Interviewer: A phenylalanine stands out at this site, in a hydrophobic patch bordered by acidic side chains. It belongs to the carbamoyl-phosphate synthase small chain from Desulfovibrionaceae.

The target sequence, possibly a single domain, is: MAADERAELQSLSRDELLDVFEGGLFELVTEGKEYSDLLEMTLALGIKSFMRDKLAGLDSEELIEMFLDSERVVVELVDYAAEQGLLDEE

The starting minibinder, 94 residues long, is: MLKLIKVLYRLAKAVRKRGGRNGYRRLLIFVLGVIDKAKKNAEDPLIRRVLKRLKKIRKSIVEILKNPNMSEEEAKKIMDKILEELAEIIKELE

Here is the predicted structure of the unmutated complex.
Amino acid sequence: MAADERAELQSLSRDELLDVFEGGLFELVTEGKEYSDLLEMTLALGIKSFMRDKLAGLDSEELIEMFLDSERVVVELVDYAAEQGLLDEE
Amino acid sequence: MLKLIKVLYRLAKAVRKRGGRNGYRRLLIFVLGVIDKAKKNAEDPLIRRVLKRLKKIRKSIVEILKNPNMSEEEAKKIMDKILEELAEIIKELE
Repeated sequence: MAADERAELQSLSRDELLDVFEGGLFELVTEGKEYSDLLEMTLALGIKSFMRDKLAGLDSEELIEMFLDSERVVVELVDYAAEQGLLDEE
Repeated sequence: MLKLIKVLYRLAKAVRKRGGRNGYRRLLIFVLGVIDKAKKNAEDPLIRRVLKRLKKIRKSIVEILKNPNMSEEEAKKIMDKILEELAEIIKELE
């Protein structure tokens, strides 16, 4: 268990946790790319909106637990992309 | 920005001590979050320098994760350099 990491995350406010977690997931799935065309930008913004919508209902303890279980978060992002039809290629 | 990097420093210390690939994965996500925040403030030349250094830290963590055969000793040496870099960033921002 990552009790030391939990303690450090508990020093952040809920809003700080939300911002960092949402931003980190966004960077992870976009791999830091900058999108210049409308379709790519719309997709990137949709991913960001999904992350905020899914995370906004969580309290600090729930955000910390989701962060500590990073495999769970990746699964939810994949499920969201599937719902939006983004995984139909391949 | 300073508060987030101080938390990142302490997270990195905890991950270095405990080891384990899931710790490095979680640290990467947090670093990416700090990078996202820094990008939103990149008009400030100080923050631009910090962003460049954070990207180097990201690269080092990715190197640990890309090499499943890396020894814990090797990973700790990389983490020591990350901690030094974070300490320098904190000094620059204080």

How do they meet?

Designer: The binder's first helix lies along target residues from Asp4 to Val20. Its second reaches that phenylalanine, Phe67, and the target's stretch around Gly23 and Glu27. All structures and binding effects here are computed predictions that only experiments could confirm.

Interviewer: What happens with the binder mutations Leu11Asn and Lys40Asp?

Designer: The variant ranks far lower, with no reliable placement on the target. Leu11 originally rests against the target's Glu5, Glu8 and Leu9, and Lys40 sits near its like-charged Lys48. Losing hydrophobic packing may outweigh any relief from repulsion.

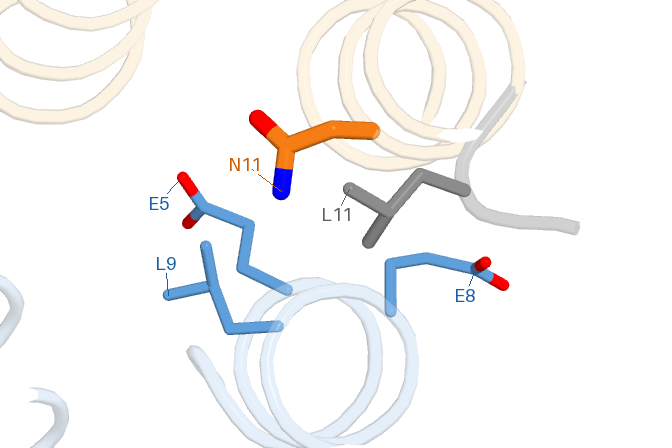
Leu11Asn is shown with the old side chain gray, the new one orange, and target residues Glu5, Glu8 and Leu9 blue. These views use one predicted model apiece and draw its polar contacts as dashes; the text counts only contacts that most of the models share.

Interviewer: And Lys3Trp with Leu11Phe?

Designer: This also ranks far lower, and its binding position is uncertain. Tryptophan cannot keep Lys3's salt bridge to the target's Glu16, and phenylalanine may crowd the space Leu11 fills.

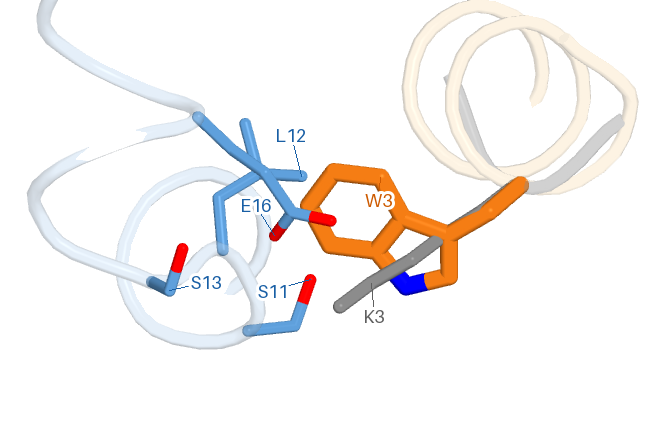
Lys3Trp, overlaid on the earlier pose, appears beside target Ser11, Leu12, Ser13 and Glu16.

Interviewer: What about Phe30Trp and Asp36Thr, on the second helix?

Designer: They rank far lower, without a dependable complex. Phe30 nestles among the target's Leu9, Leu12, Val20 and Phe67, where tryptophan may be too large. Threonine also gives up Asp36's salt bridge to target Lys48.

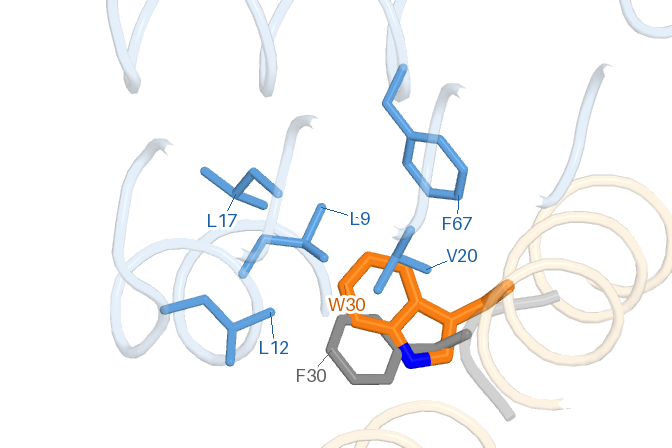
Phe30Trp is drawn among target Leu9, Leu12, Leu17, Val20 and Phe67.

Interviewer: How do Ala14Arg and Arg18Lys fare?

Designer: Far lower, with no clear docking. In the starting design, Ala14 sits against the target's Asp4, while Arg18 grazes its Met1 and Ala2. Arginine at 14 suits the local charge but perhaps lacks room.

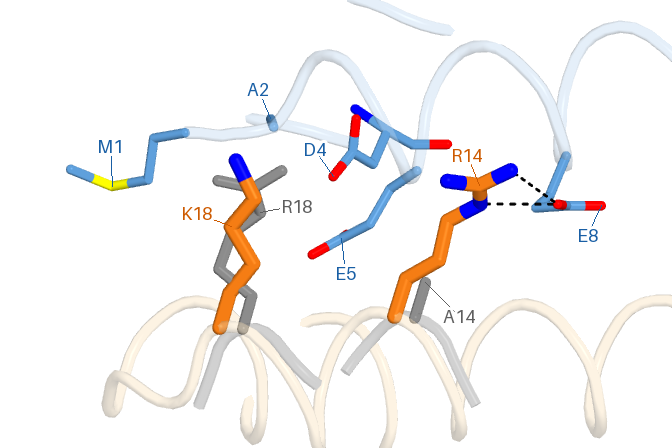
Ala14Arg and Arg18Lys appear with target Met1, Ala2, Asp4, Glu5 and Glu8.

Interviewer: Where does Asp36Phe with Lys77Glu land?

Designer: It ranks lower. The new ring covers the target's Gly23, Phe26 and Glu27, but the salt bridge to its Lys48 goes. Binder position 77, on the fourth helix, has no lasting target contact either way, though an indirect effect remains possible.

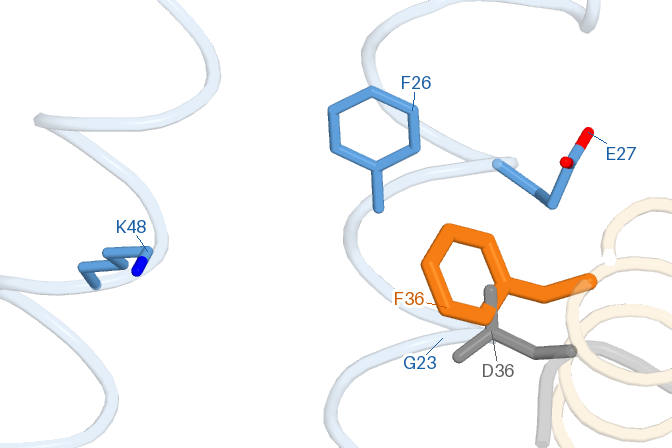
Asp36Phe is shown beside target Gly23, Phe26, Glu27 and Lys48.

Interviewer: And Lys3Glu with Asp36Asn?

Designer: That pair ranks lower too. Asn36 hydrogen-bonds to the target's Glu27, replacing a like-charge encounter, but Glu3 loses hold of the target. Giving up the salt bridges to its Glu16 and Lys48 plausibly costs more than is gained.

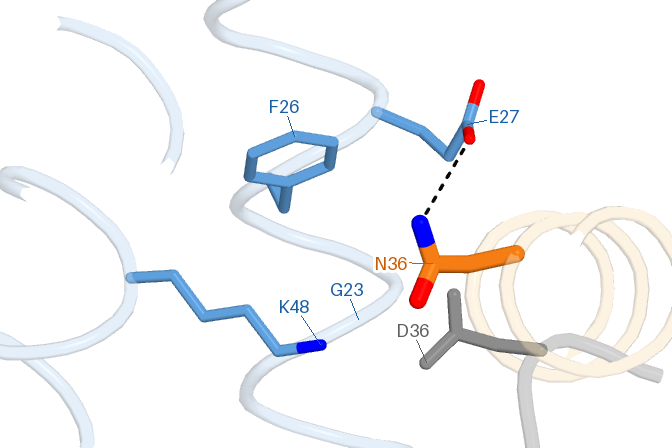
Asp36Asn appears with target Gly23, Phe26, Glu27 and Lys48.

Interviewer: What do Ile29Asn and Lys37Gly do?

Designer: The variant ranks far lower and has no trustworthy pose. Ile29 originally leans on the target's Phe67, and Lys37 pairs with its Asp19. Asparagine is a poor hydrophobic partner, while glycine removes the charge and may loosen the helix.

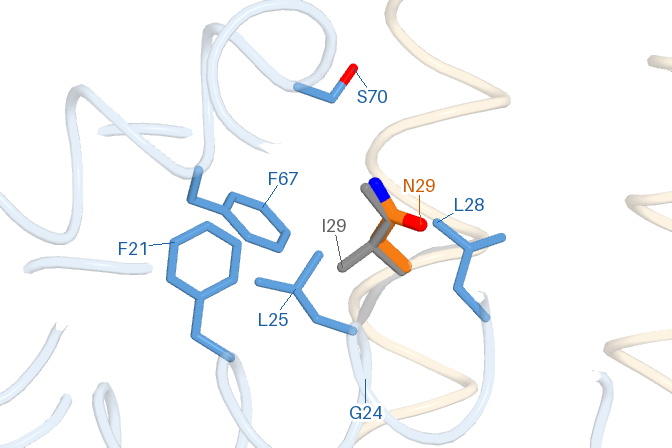
Ile29Asn, overlaid on the earlier pose, is drawn with target residues including Phe21, Gly24 and Phe67.

Interviewer: How about Lys3Ser and Asp36Leu?

Designer: Far lower again, with the complex unresolved. Neither replacement can form the original salt bridges to the target's Glu16 and Lys48, which may contribute. The starting design remains the running best.

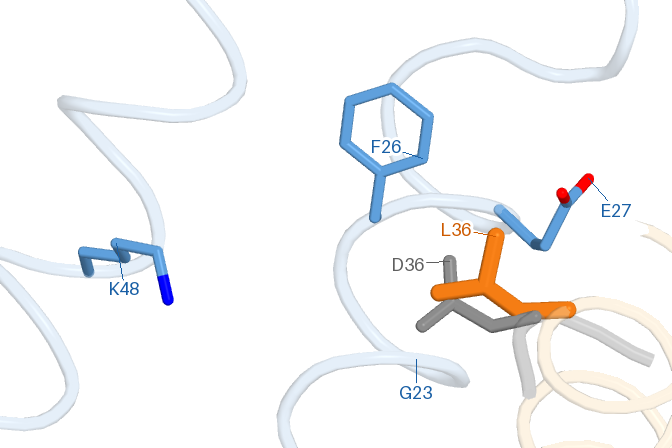
Asp36Leu is shown near target Gly23, Phe26, Glu27 and Lys48.

Interviewer: What comes of Leu32Gly with Asp36Tyr?

Designer: It ranks higher and becomes the running best. Leu32 presses on the target's Gly24, Glu27 and Leu28, whereas glycine only skims that area. Tyr36 lies over target Gly23 and Phe26, shedding both aspartate's salt bridge and its repulsion, and binder Ile35 now meets target Glu27. Since the similar Phe36 variant ranks lower, the ring alone seems insufficient. Less bulk at 32 may let the helices settle together, but neither mutation is isolated.

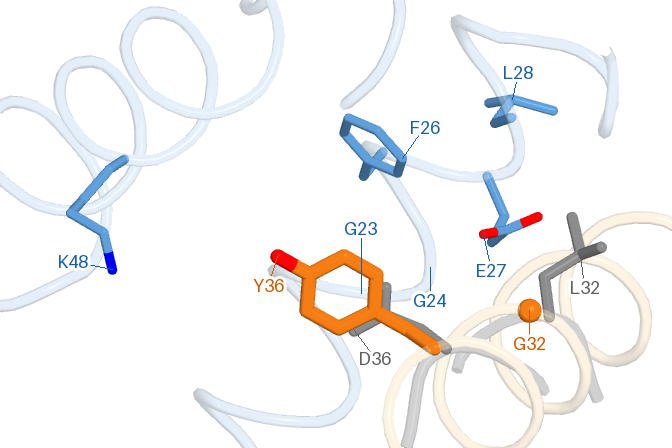
Asp36Tyr and Leu32Gly appear with target Gly23, Gly24, Phe26, Edge residues Glu27 and Leu28, and Lys48.

Interviewer: From there, what about Arg10Gln and Leu11His?

Designer: They rank far lower. Gln10 still touches the target's Glu8 but loses the salt bridge. His11 hydrogen-bonds to target Glu5 and trades contact with Glu8 for Phe67. Every replacement of Leu11 accompanies a large drop, suggesting leucine fits well, although each comes with another mutation.

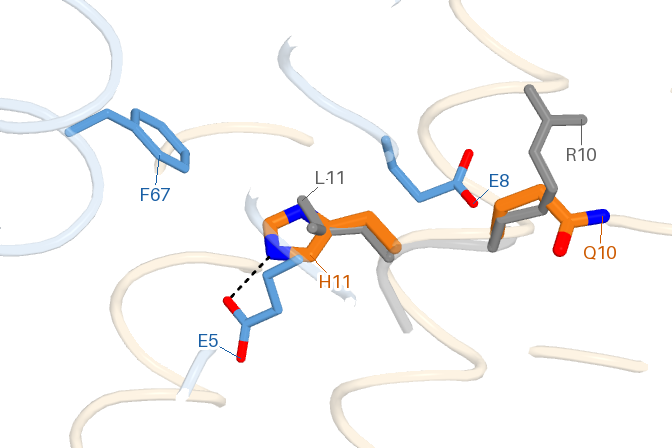
Leu11His and Arg10Gln are drawn with target Glu5, Glu8 and Phe67.

Interviewer: And Leu28Gln with Glu72Arg?

Designer: This variant ranks higher, so both carry forward. Binder residue 28 only brushes the target's own Leu28 before and after, and residue 72, on the fourth helix, makes no persistent contact. Their contacts don't explain the gain, though elsewhere binder Arg21 acquires a salt bridge to target Glu71.

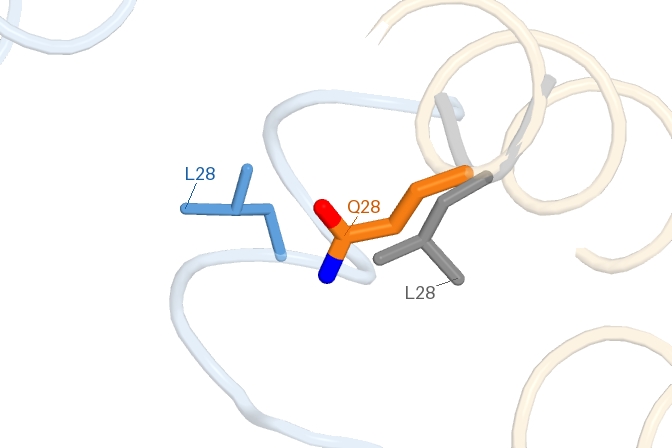
The binder's Leu28Gln is shown beside the target's Leu28.

Interviewer: How does Lys3Arg with Gly32Asp compare?

Designer: It ranks far lower, with no convincing placement. Arginine could in principle keep Lys3's pairing with target Glu16. Aspartate adds bulk and negative charge where glycine skims the target's Gly23, Gly24 and Glu27, a possible mismatch.

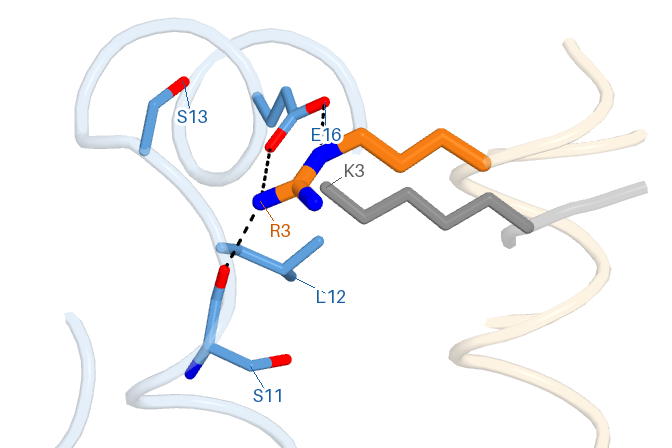
Lys3Arg appears with target Ser11, Leu12, Ser13 and Glu16.

Interviewer: And Lys3Arg with Gly32Leu?

Designer: Also far lower. Arg3 keeps the salt bridge to target Glu16 and adds a hydrogen bond to the backbone of its Ser11. Leu32 regains its old contacts, while binder Arg18 loses a salt bridge to target Glu5. Bulk at 32 may shift the fit, but both variants contain Arg3, so it could be responsible too.

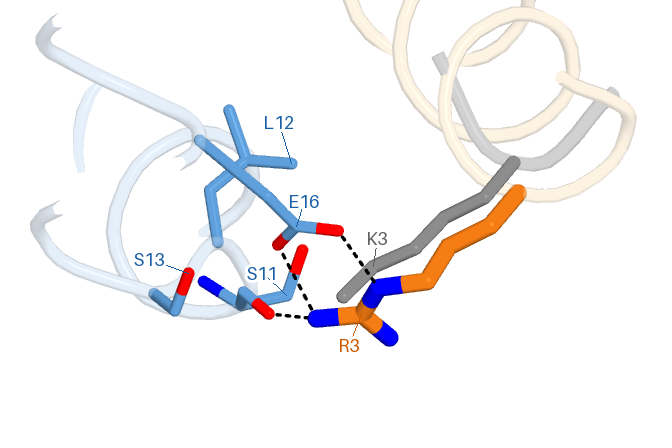
Lys3Arg in this variant is drawn beside target Ser11, Leu12, Ser13 and Glu16.

Interviewer: What happens with Leu4Glu and Asn22Pro?

Designer: The pair ranks higher and joins the running best. Locally that is hard to explain: Glu4 gives up leucine's packing against target Val20 and approaches the like-charged Glu16. Pro22 loses asparagine's hydrogen bonds to the target backbone at Ser70 and Glu71, merely grazing the latter. Proline may steady the start of the second helix, and new contacts elsewhere may help, including binder Arg58's salt bridge to target Glu27.

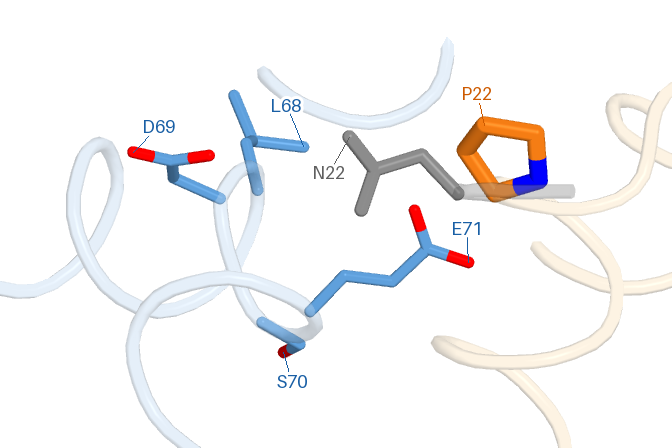
Asn22Pro is shown with target Leu68, Asp69, Ser70 and Glu71.

Interviewer: Where do Gln28Asn and Phe30Met rank?

Designer: Far lower. In the running best, Gln28 now rests on the target's Leu28 and hydrogen-bonds to its Glu31, a bond the shorter asparagine loses. Met30 keeps target Val20 and Phe67 but lets go of Leu9 and Leu12, probably leaving the patch underfilled.

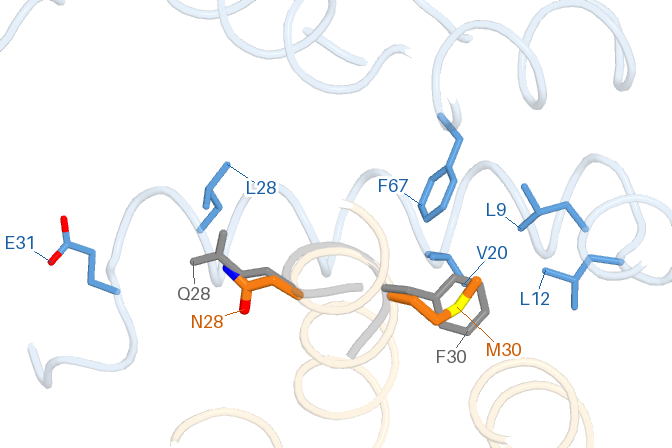
Phe30Met and Gln28Asn appear among target Leu9, Leu12, Val20, Leu28, Glu31 and Phe67.

Interviewer: What about Arg26Tyr and Phe30Tyr?

Designer: That variant ranks far lower, with no reliable bound arrangement. Arg26 pairs with the target's Glu5, lies against its Phe67 and Leu68, and hydrogen-bonds to the Leu68 backbone. Tyrosine lacks that charge, and at position 30 it may push a hydroxyl into hydrophobic surroundings.

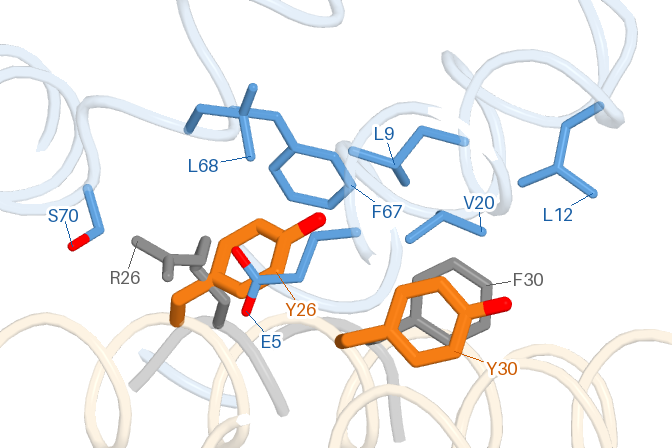
Arg26Tyr and Phe30Tyr are drawn with target residues including Glu5, Leu9, Phe67 and Leu68.

Interviewer: Which design is best overall?

Designer: The one carrying Leu4Glu, Asn22Pro, Leu28Gln, Leu32Gly, Asp36Tyr and Glu72Arg. It ranks far higher than the start, with a confidently predicted interface.

Its sequence is: MLKEIKVLYRLAKAVRKRGGRPGYRRLQIFVGGVIYKAKKNAEDPLIRRVLKRLKKIRKSIVEILKNPNMSREEAKKIMDKILEELAEIIKELE

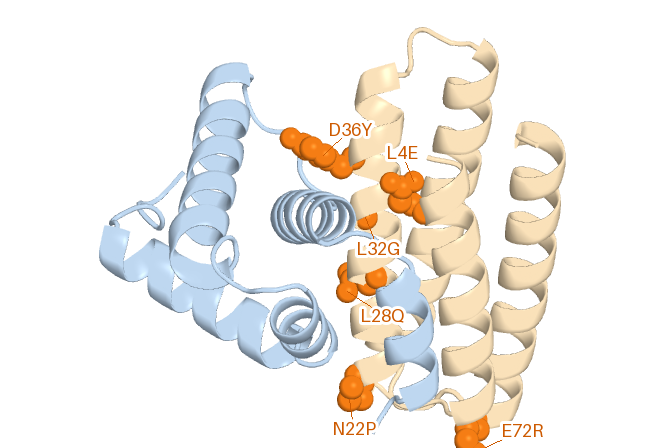
The final complex shows the target in pale blue and the binder in pale orange, with side chains that differ from the start as orange spheres.

Interviewer: So what does this target want from a binder?

Designer: The predictions favor a closely fitted hydrophobic center: binder Phe30 among the target's Leu9, Leu12, Val20 and Phe67, flanked by binder Leu11 and Ile29. Around it, they favor positive side chains facing target acids, with Lys3 at Glu16, Arg18 and Arg26 at Glu5, and Lys39 and Arg58 at Glu27. Over the target's Gly23 and Gly24, they prefer binder Gly32 combined with Tyr36, while Gln28 reaches target Glu31.

Because the mutations come in pairs, individual preferences remain inferences. Still, the predictions argue against resizing the central hydrophobic residues or making them polar, replacing Lys3 or Arg26, and adding bulk at binder positions 14 or 32.